Side-chain replacements in an antibody Fv modelled against a WYL domain-containing protein

The target is a WYL domain-containing protein from Bacillota, possibly a single domain of it: MKILAEPIEAAVWFKAKEKPWPVKFRYSDREGMLRRVNVDKVISVDEIKTAGIRAFVYRCQSEIDGVMKAYELKYLVSDCRWELYKM

The starting Fv has a heavy chain (HC) and a light chain (LC), each numbered sequentially: VH: QVQLEQSGAEVKKPGSSVKVSCKASGPTSSAYPVSWVRQAPGQGLEWMGRINPTYGITNYAQKFQGRVTFTADKSTATSYMELRSLKSEDTAVYYCARDDGEGSFSDMEVWGLGTTVTVSS VL: DIVMTQSPLSLPVIPGEPASISCRSSQSSPNEYRNLLLDWYLQKPGQSPQLLIYLVSNRASGVPDRFSGSGSGTDFTLTISRVEAEDVGVYYCLQDSPGNRFTFGGGTKLEIK

Folding the sequences together gives this model.
Amino acid sequence: MKILAEPIEAAVWFKAKEKPWPVKFRYSDREGMLRRVNVDKVISVDEIKTAGIRAFVYRCQSEIDGVMKAYELKYLVSDCRWELYKM
Amino acid sequence: QVQLEQSGAEVKKPGSSVKVSCKASGPTSSAYPVSWVRQAPGQGLEWMGRINPTYGITNYAQKFQGRVTFTADKSTATSYMELRSLKSEDTAVYYCARDDGEGSFSDMEVWGLGTTVTVSS
Amino acid sequence: DIVMTQSPLSLPVIPGEPASISCRSSQSSPNEYRNLLLDWYLQKPGQSPQLLIYLVSNRASGVPDRFSGSGSGTDFTLTISRVEAEDVGVYYCLQDSPGNRFTFGGGTKLEIK
Repeated sequence: MKILAEPIEAAVWFKAKEKPWPVKFRYSDREGMLRRVNVDKVISVDEIKTAGIRAFVYRCQSEIDGVMKAYELKYLVSDCRWELYKM
Repeated sequence: QVQLEQSGAEVKKPGSSVKVSCKASGPTSSAYPVSWVRQAPGQGLEWMGRINPTYGITNYAQKFQGRVTFTADKSTATSYMELRSLKSEDTAVYYCARDDGEGSFSDMEVWGLGTTVTVSS
Repeated sequence: DIVMTQSPLSLPVIPGEPASISCRSSQSSPNEYRNLLLDWYLQKPGQSPQLLIYLVSNRASGVPDRFSGSGSGTDFTLTISRVEAEDVGVYYCLQDSPGNRFTFGGGTKLEIK
């Protein structure tokens, strides 16, 4: 997987006493095409802390263009923003 | 805001084909996937499929596999739906719809006015 | 593909009264969050459908706050707290099915008594 670290718009479900659950997101690909991705499966969630910055990394799988693809979403906790981190 | 302009009404004989156009105008007119939805008289909405106009990637509803073809012309921001081997049951209004790219997370926020296709012998 | 079942099929209401429309999917995903890909549309007489609610409970731009959505799992509800004459039309739920395919419910026709 390649590191993208692309800021994204994400629809997220916040359940009481749980980490946020990403449901759907959008990103613009290299050709400027808007891609819409449903988060089909979250395999794992890890909390990391890098240089004092707390983040959650979601290892996900989804069907994109008829093919199952793995990717990582990253939630930057203090910034309250999401990235398409790796794909 | 993007607007979707559809081609005019068509009358067809059973066994023939119909090709409906959907032209996007306004900001981001060529960058977004287009869905096709039909509605037979007195019936509900039925999703037919979607085309990604930049890459030509299609996703057809199972019911229409093998009978429908979506195409797109990026230079004119126009998408096309062709339905073959028409039957009287294909008499319907055919809509195009797409994401506006802002606000909602709906793939079908903006809709065309619809194209009436009548199949009669 | 899943089946989306709406009830009631026809809903006559008196203006100013509340209305409630139900939508049920035939199958729940093992990943229940996938079921939250549920939208509501209104088709007014003679018009194209318009988006009302996306992702279960979020009102689309310009939609009055008398419209609300709720639900989880396989059961979803659209509620109109005070029906107005302009709310007449057919209401459809829509779910994004596995394989990135959409399925509409059969529709609920809201009419003024």

All structures and effects come from computational prediction, and none has been confirmed by experiment.

The first mutant combines HC N52L and HC T54R, at CDR-H2 positions that both rest on target M33. Computed binding goes up, and the mutant becomes the incumbent. HC L52 stays on M33, while HC R54 lies against G32 and M33 and hydrogen-bonds to the backbone of E31. Leucine suits a methionine neighbour and arginine can reach backbone carbonyls, so either could contribute.

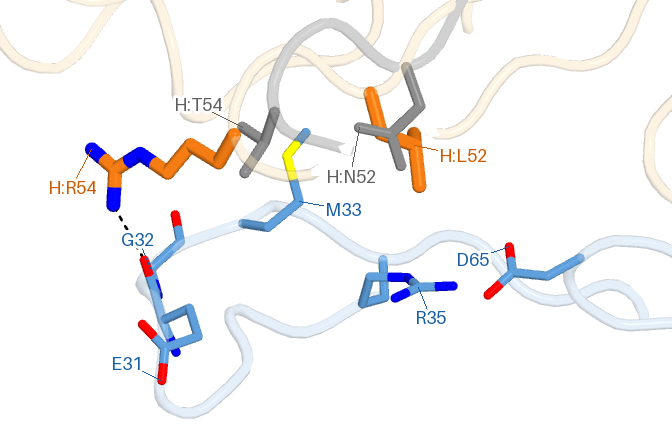
HC T54R and HC N52L near target E31, G32 and M33, with old side chains in gray, new ones in orange and target residues in blue. Dashes in these pictures mark polar contacts in a single prediction; some don't hold up in repeat predictions, and the text doesn't count them.

HC R54K changes that arginine, and LC L36R replaces a CDR-L1 leucine touching target W13 and V23. The pair is predicted to be harmless, and the incumbent stays. The lysine lies along E31 to M33 without the backbone hydrogen bond, and LC R36 keeps only W13. Neither lost contact appears essential.

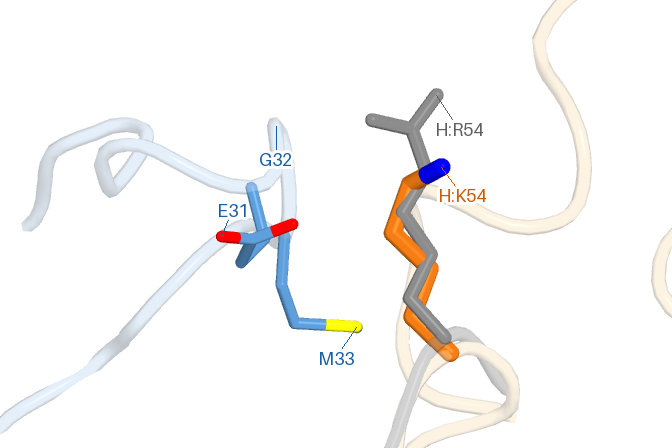
HC R54K beside target E31, G32 and M33.

HC S106G alters a CDR-H3 residue whose backbone bonds to target R36, and LC R34P removes a CDR-L1 salt bridge to target D40. This mutant is predicted to improve binding, and both replacements are carried forward. HC G106 retains the backbone bond, and LC P34 settles against W13. A stiffer CDR-L1 with added nonpolar contact may outweigh the salt bridge, although the glycine could also be responsible.

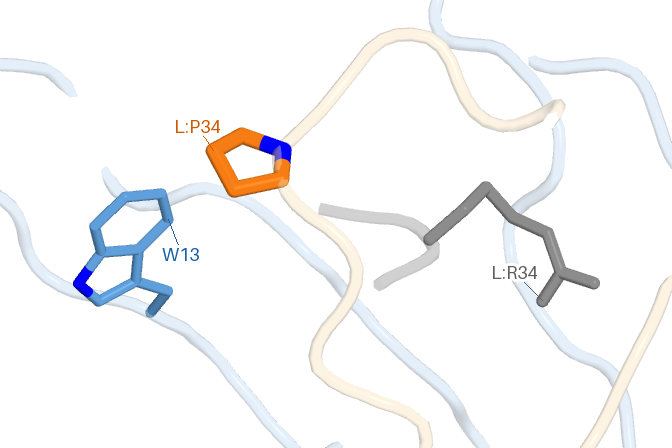
LC R34P and target W13, with the old binder laid onto the new pose.

The next mutant carries HC E102G, at a CDR-H3 residue that grazes target R26, and LC P30T, at one with no stable target contact. Computed binding is essentially unchanged, and neither is kept. HC G102 forms a backbone hydrogen bond to R26 and LC T30 stays clear of the target, suggesting that both original side chains are peripheral.

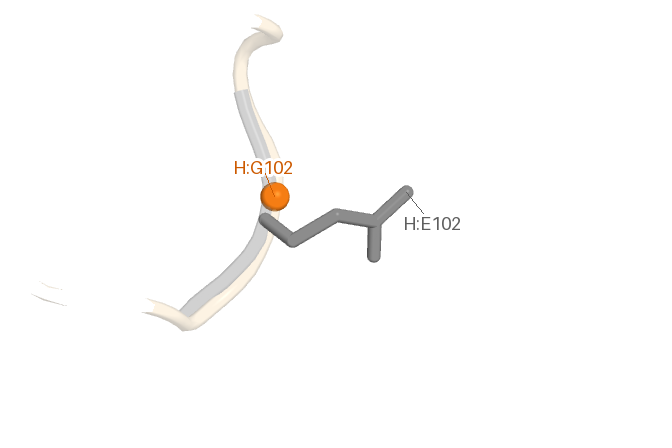
HC E102G, with no target residue close enough to be drawn.

HC Y32N and LC Y33R replace two tyrosines, the first lying on target L34 and the second on W13 and W21. Computed binding falls sharply. HC N32 only brushes M33, and neighbouring HC A31 and HC P33 lose their hold on L34. LC R33 keeps W21 and bonds to the V39 backbone. The loosening of CDR-H1 is a plausible cause, though the replacements are not separated.

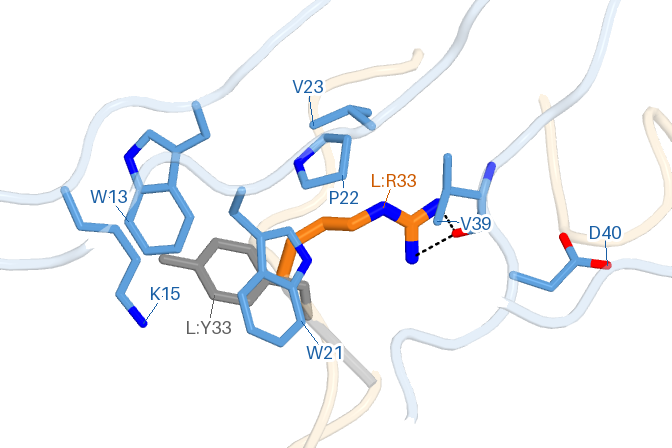
LC Y33R among target W13, W21, V39 and D40.

HC L52F enlarges a residue on target M33, while HC D99N neutralizes a CDR-H3 aspartate that forms salt bridges with target R26 and R36. Together they are predicted to be very harmful. The phenylalanine still meets M33, but HC P33 no longer does, and HC N99 scarcely reaches R26. The missing charge is the likelier explanation, with crowding at M33 also possible.

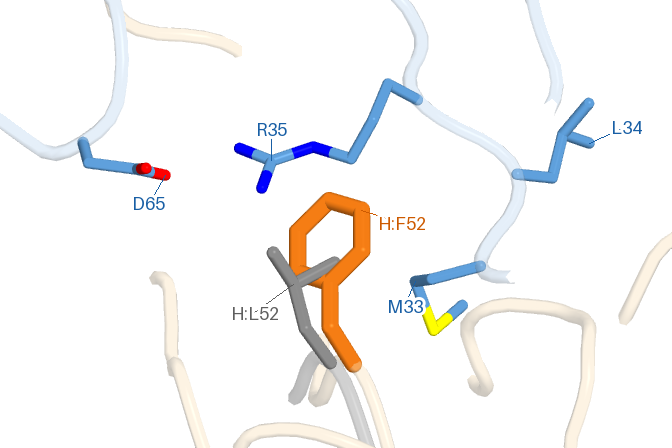
HC L52F near target M33, L34 and R35.

HC E102L and LC S97I place hydrophobic side chains at positions that only skim target R26 and N38, respectively. The mutant is predicted to impair binding. HC L102 has no lasting contact, and LC I97, in CDR-L3, remains marginal to N38. The contacts do not explain the decline.

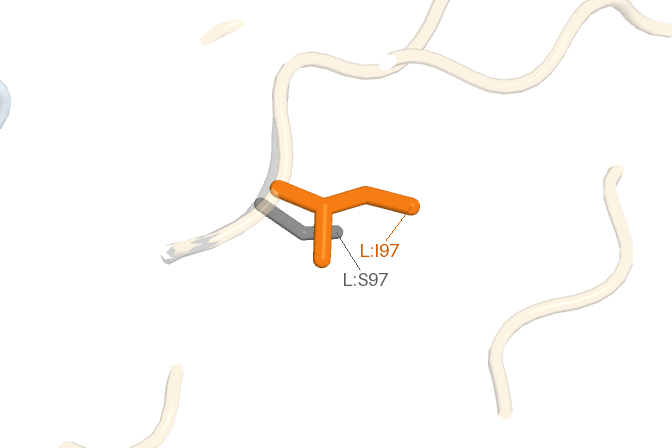
LC S97I, with no target residue close enough to be drawn.

LC E32G removes a side chain that grazes target W21. It comes with LC D96M, at a CDR-L3 aspartate that pairs with target K24 and hydrogen-bonds to N38. Computed binding goes down steeply. LC G32 makes no stable contact, and LC M96 barely reaches either partner. Methionine cannot reproduce the carboxylate's polar bonds, which probably accounts for much of the loss.

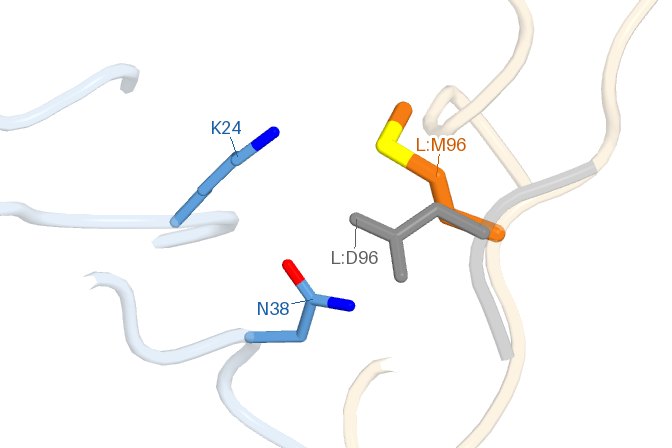
LC D96M beside target K24 and N38.

HC F105Y adds a hydroxyl to the CDR-H3 ring that lies across target E9 to A11 and K24 to R26, and LC P34H replaces the proline on target W13. The combination is predicted to be harmful. HC Y105 keeps its backbone bond to R36 but packs only against R26, while LC H34 trades W13 for the backbone of V39 and D40. The ring's site may have no room for a hydroxyl, although losing the proline could also matter.

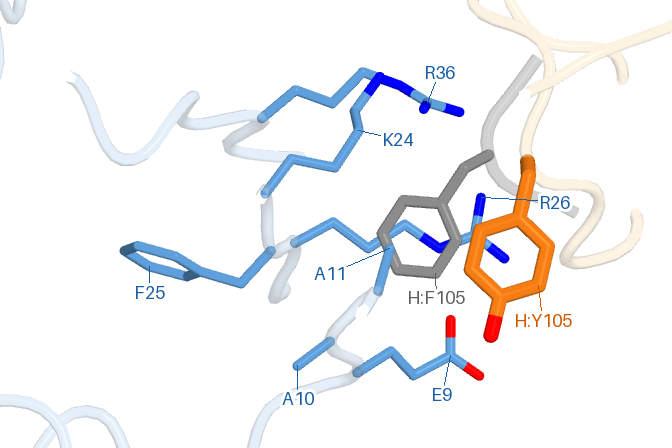
HC F105Y with target E9 to A11, K24 to R26 and R36.

HC Y55K changes a CDR-H2 tyrosine that hydrogen-bonds to target D29 and touches E31 and M33. Alongside it, LC Y33L replaces the ring on target W13 and W21. Computed binding holds level, so the incumbent remains. HC K55 forms salt bridges with D29 and E31, perhaps offset by the nearby positive charge of target R35. LC L33 retains W21 alone.

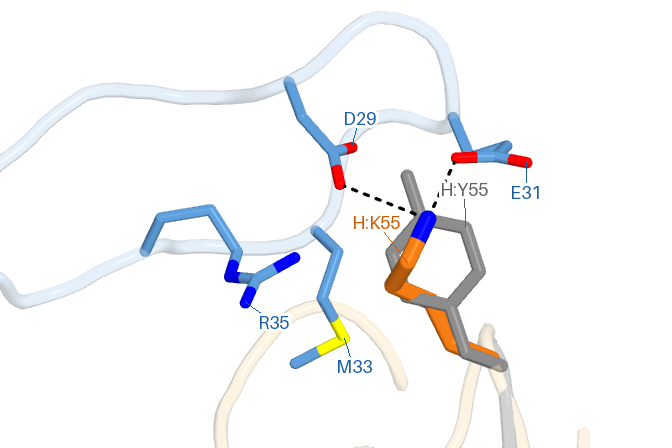
HC Y55K among target D29, E31, M33 and R35.

HC P33E puts an acid in place of the CDR-H1 proline on target M33 and L34, and LC N31D puts another at a residue loosely touching target V39 and D40. A large drop in computed binding follows. Neither acid holds a contact, HC A31 loses its backbone bond to L34, and HC L52 and HC P53 leave M33. The proline probably seats this region, though repulsion between LC D31 and target D40 may contribute.

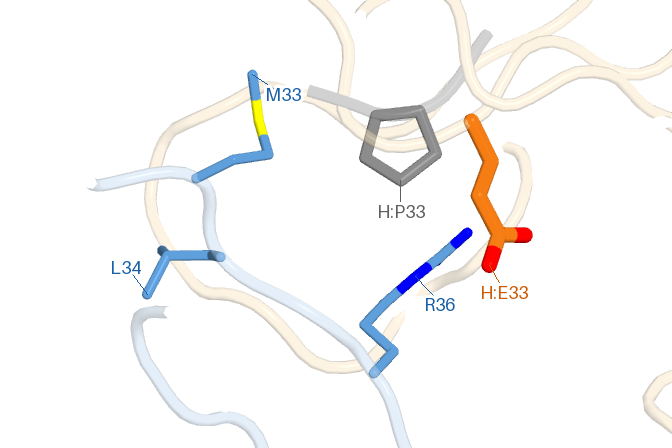
HC P33E near target M33, L34 and R36.

LC L36F enlarges the leucine on target W13 and V23, and LC D96E lengthens the aspartate bound to K24 and N38. These replacements are predicted to be harmless but bring no gain, and are not kept. Both new residues preserve the old partners. Set against the methionine mutant, this suggests that charge matters more than length at LC position 96.

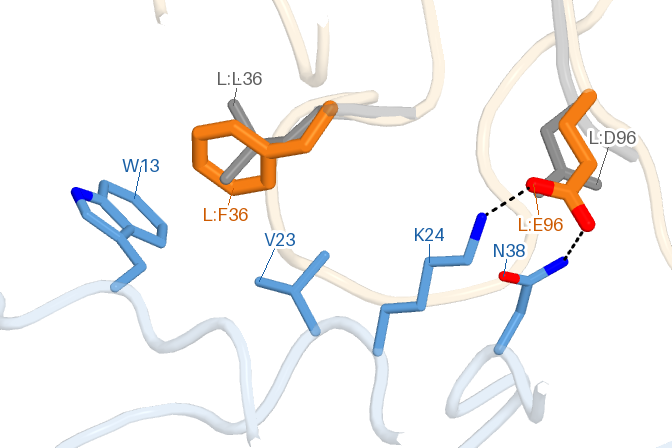
LC D96E and LC L36F with target W13, V23, K24 and N38.

HC P33I offers a nonpolar substitute for the proline on target M33 and L34, and HC G103D adds an acid at a CDR-H3 glycine just within reach of target E9 and R26. The mutant is predicted to impair binding severely. HC I33 makes no stable contact, the bond from HC A31 to L34 again disappears, and HC D103 only skims R26. Since glutamate and isoleucine give a similar pattern, proline's shape seems to count for more than hydrophobicity, although neither was tried alone.

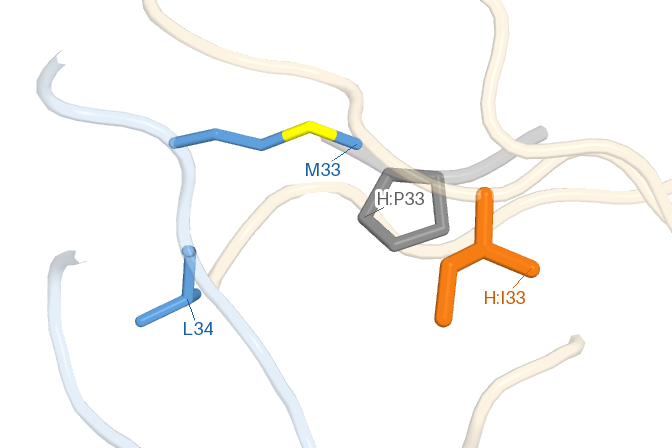
HC P33I beside target M33 and L34.

HC F105L replaces the ring spanning target E9 to A11 and K24 to R26, while LC Y33M replaces the one on W13 and W21. Computed binding barely moves, and the incumbent is retained. HC L105 keeps all the old partners except K24, and LC M33 touches target W21 and V23. Nonpolar bulk apparently suffices without aromaticity.

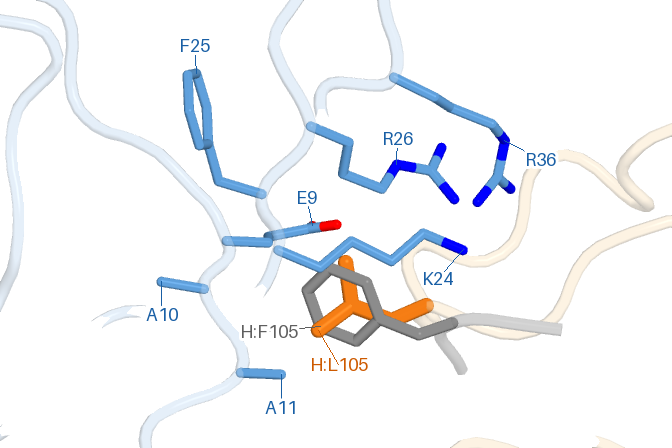
HC F105L with target E9 to A11, K24 to R26 and R36.

HC G103S, at the glycine near target E9 and R26, is paired with LC Y33R, again removing the tyrosine from W13 and W21. The predicted effect is neutral, and neither is adopted. HC S103 hydrogen-bonds to E9, and LC R33 merely grazes D40. Unless the serine compensates, the arginine is tolerated, which points to HC Y32N as the main liability in the earlier tyrosine mutant.

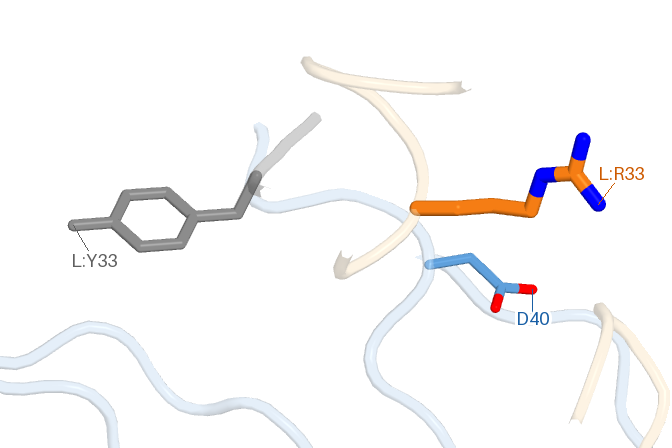
LC Y33R and target D40, with the old binder laid onto the new pose.

HC F105R and HC G106D introduce charges at the phenylalanine on the target's strands and the adjacent glycine, both backbone-bonded to target R36. Computed binding goes down heavily. HC R105 keeps only its backbone bond, HC D106 hardly touches R36, and HC D107 loses its salt bridge to K24. Arginine is probably ill suited to a nonpolar site bordered by K24 and R26.

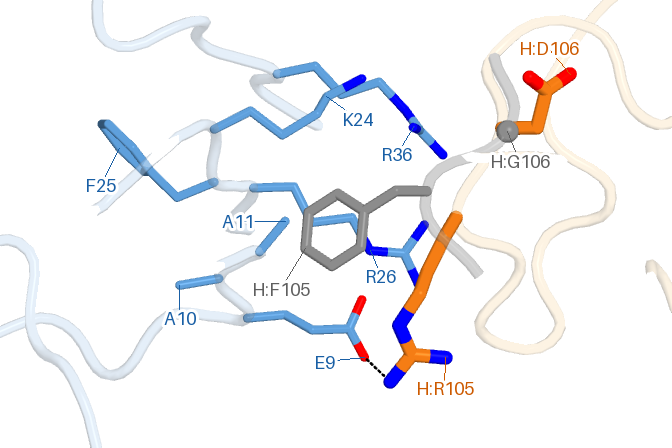
HC F105R and HC G106D with target E9 to A11, K24 to R26 and R36.

HC D107W replaces the CDR-H3 aspartate that bridges target K24 and R36, and LC S97L changes the serine at the edge of target N38. The pair is predicted to be harmful. The tryptophan lies against R36 without either salt bridge, and the leucine remains marginal. Lost charge pairing is a likely cause, but both mutants with a bulky residue at LC position 97 decline, so the leucine may share responsibility.

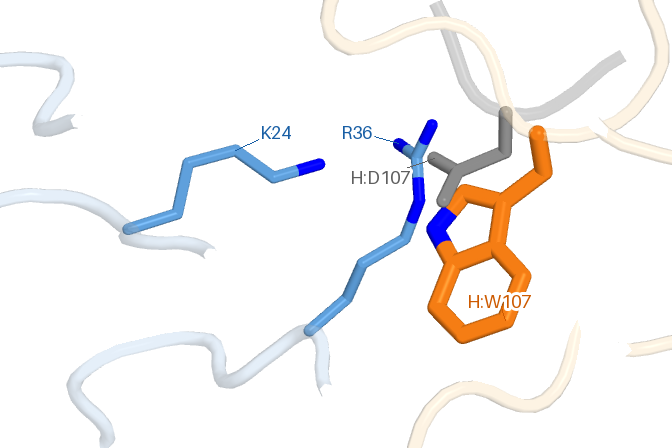
HC D107W beside target K24 and R36.

HC Y55H changes the tyrosine on target D29, E31 and M33, and HC G106D again replaces the glycine bonded to R36. Computed binding stays about the same, leaving the incumbent in place. Histidine preserves the hydrogen bond to D29 and the contact with E31 and M33, and HC D106 keeps the backbone bond. Tolerance of the aspartate here implicates HC F105R in the earlier loss.

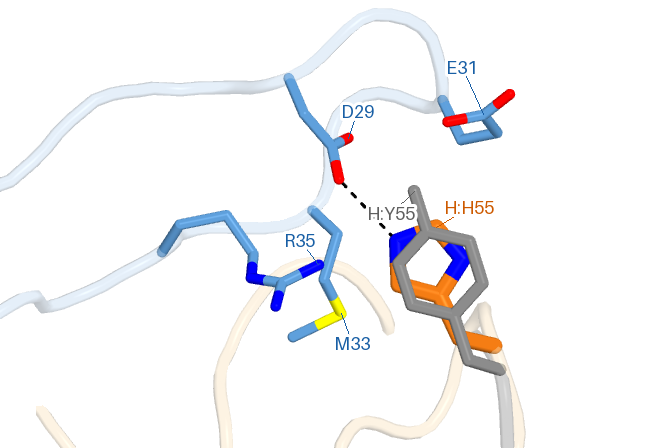
HC Y55H among target D29, E31, M33 and R35.

The best design overall carries HC N52L, HC T54R, HC S106G and LC R34P. It has a confidently modelled interface and is predicted to bind far better than the starting Fv: VH: QVQLEQSGAEVKKPGSSVKVSCKASGPTSSAYPVSWVRQAPGQGLEWMGRILPRYGITNYAQKFQGRVTFTADKSTATSYMELRSLKSEDTAVYYCARDDGEGSFGDMEVWGLGTTVTVSS VL: DIVMTQSPLSLPVIPGEPASISCRSSQSSPNEYPNLLLDWYLQKPGQSPQLLIYLVSNRASGVPDRFSGSGSGTDFTLTISRVEAEDVGVYYCLQDSPGNRFTFGGGTKLEIK

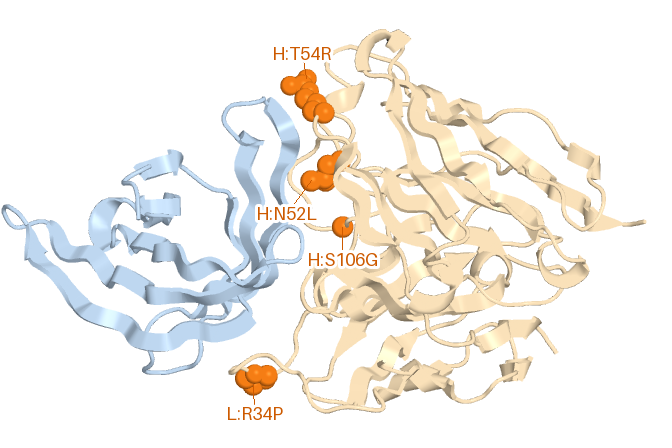
The final complex, with the target in pale blue, the binder in pale orange and side chains that differ from the start as orange spheres.

The predictions favor a binder that meets the target's basic K24, R26 and R36 with acids: HC D99, HC D107, and aspartate or glutamate at LC position 96, which also bonds to N38. They favor phenylalanine or leucine at HC position 105, across target E9 to A11, F25 and R26. Target M33 and L34 are best covered by HC Y32 and HC P33, supported by leucine at HC position 52 and a long basic residue at 54. HC position 55 accepts tyrosine, histidine or lysine as a partner for target D29. Around target W13 and W21, LC positions 33 and 36 are permissive, while proline is preferred at 34, with glycine at HC position 106 in the same improved design.

Because every mutant combines replacements, these assignments are inferences. The changes to avoid are removing the key acids, replacing HC Y32 or HC P33, placing a hydroxyl or positive charge at HC position 105, and adding hydrophobic bulk at LC position 97.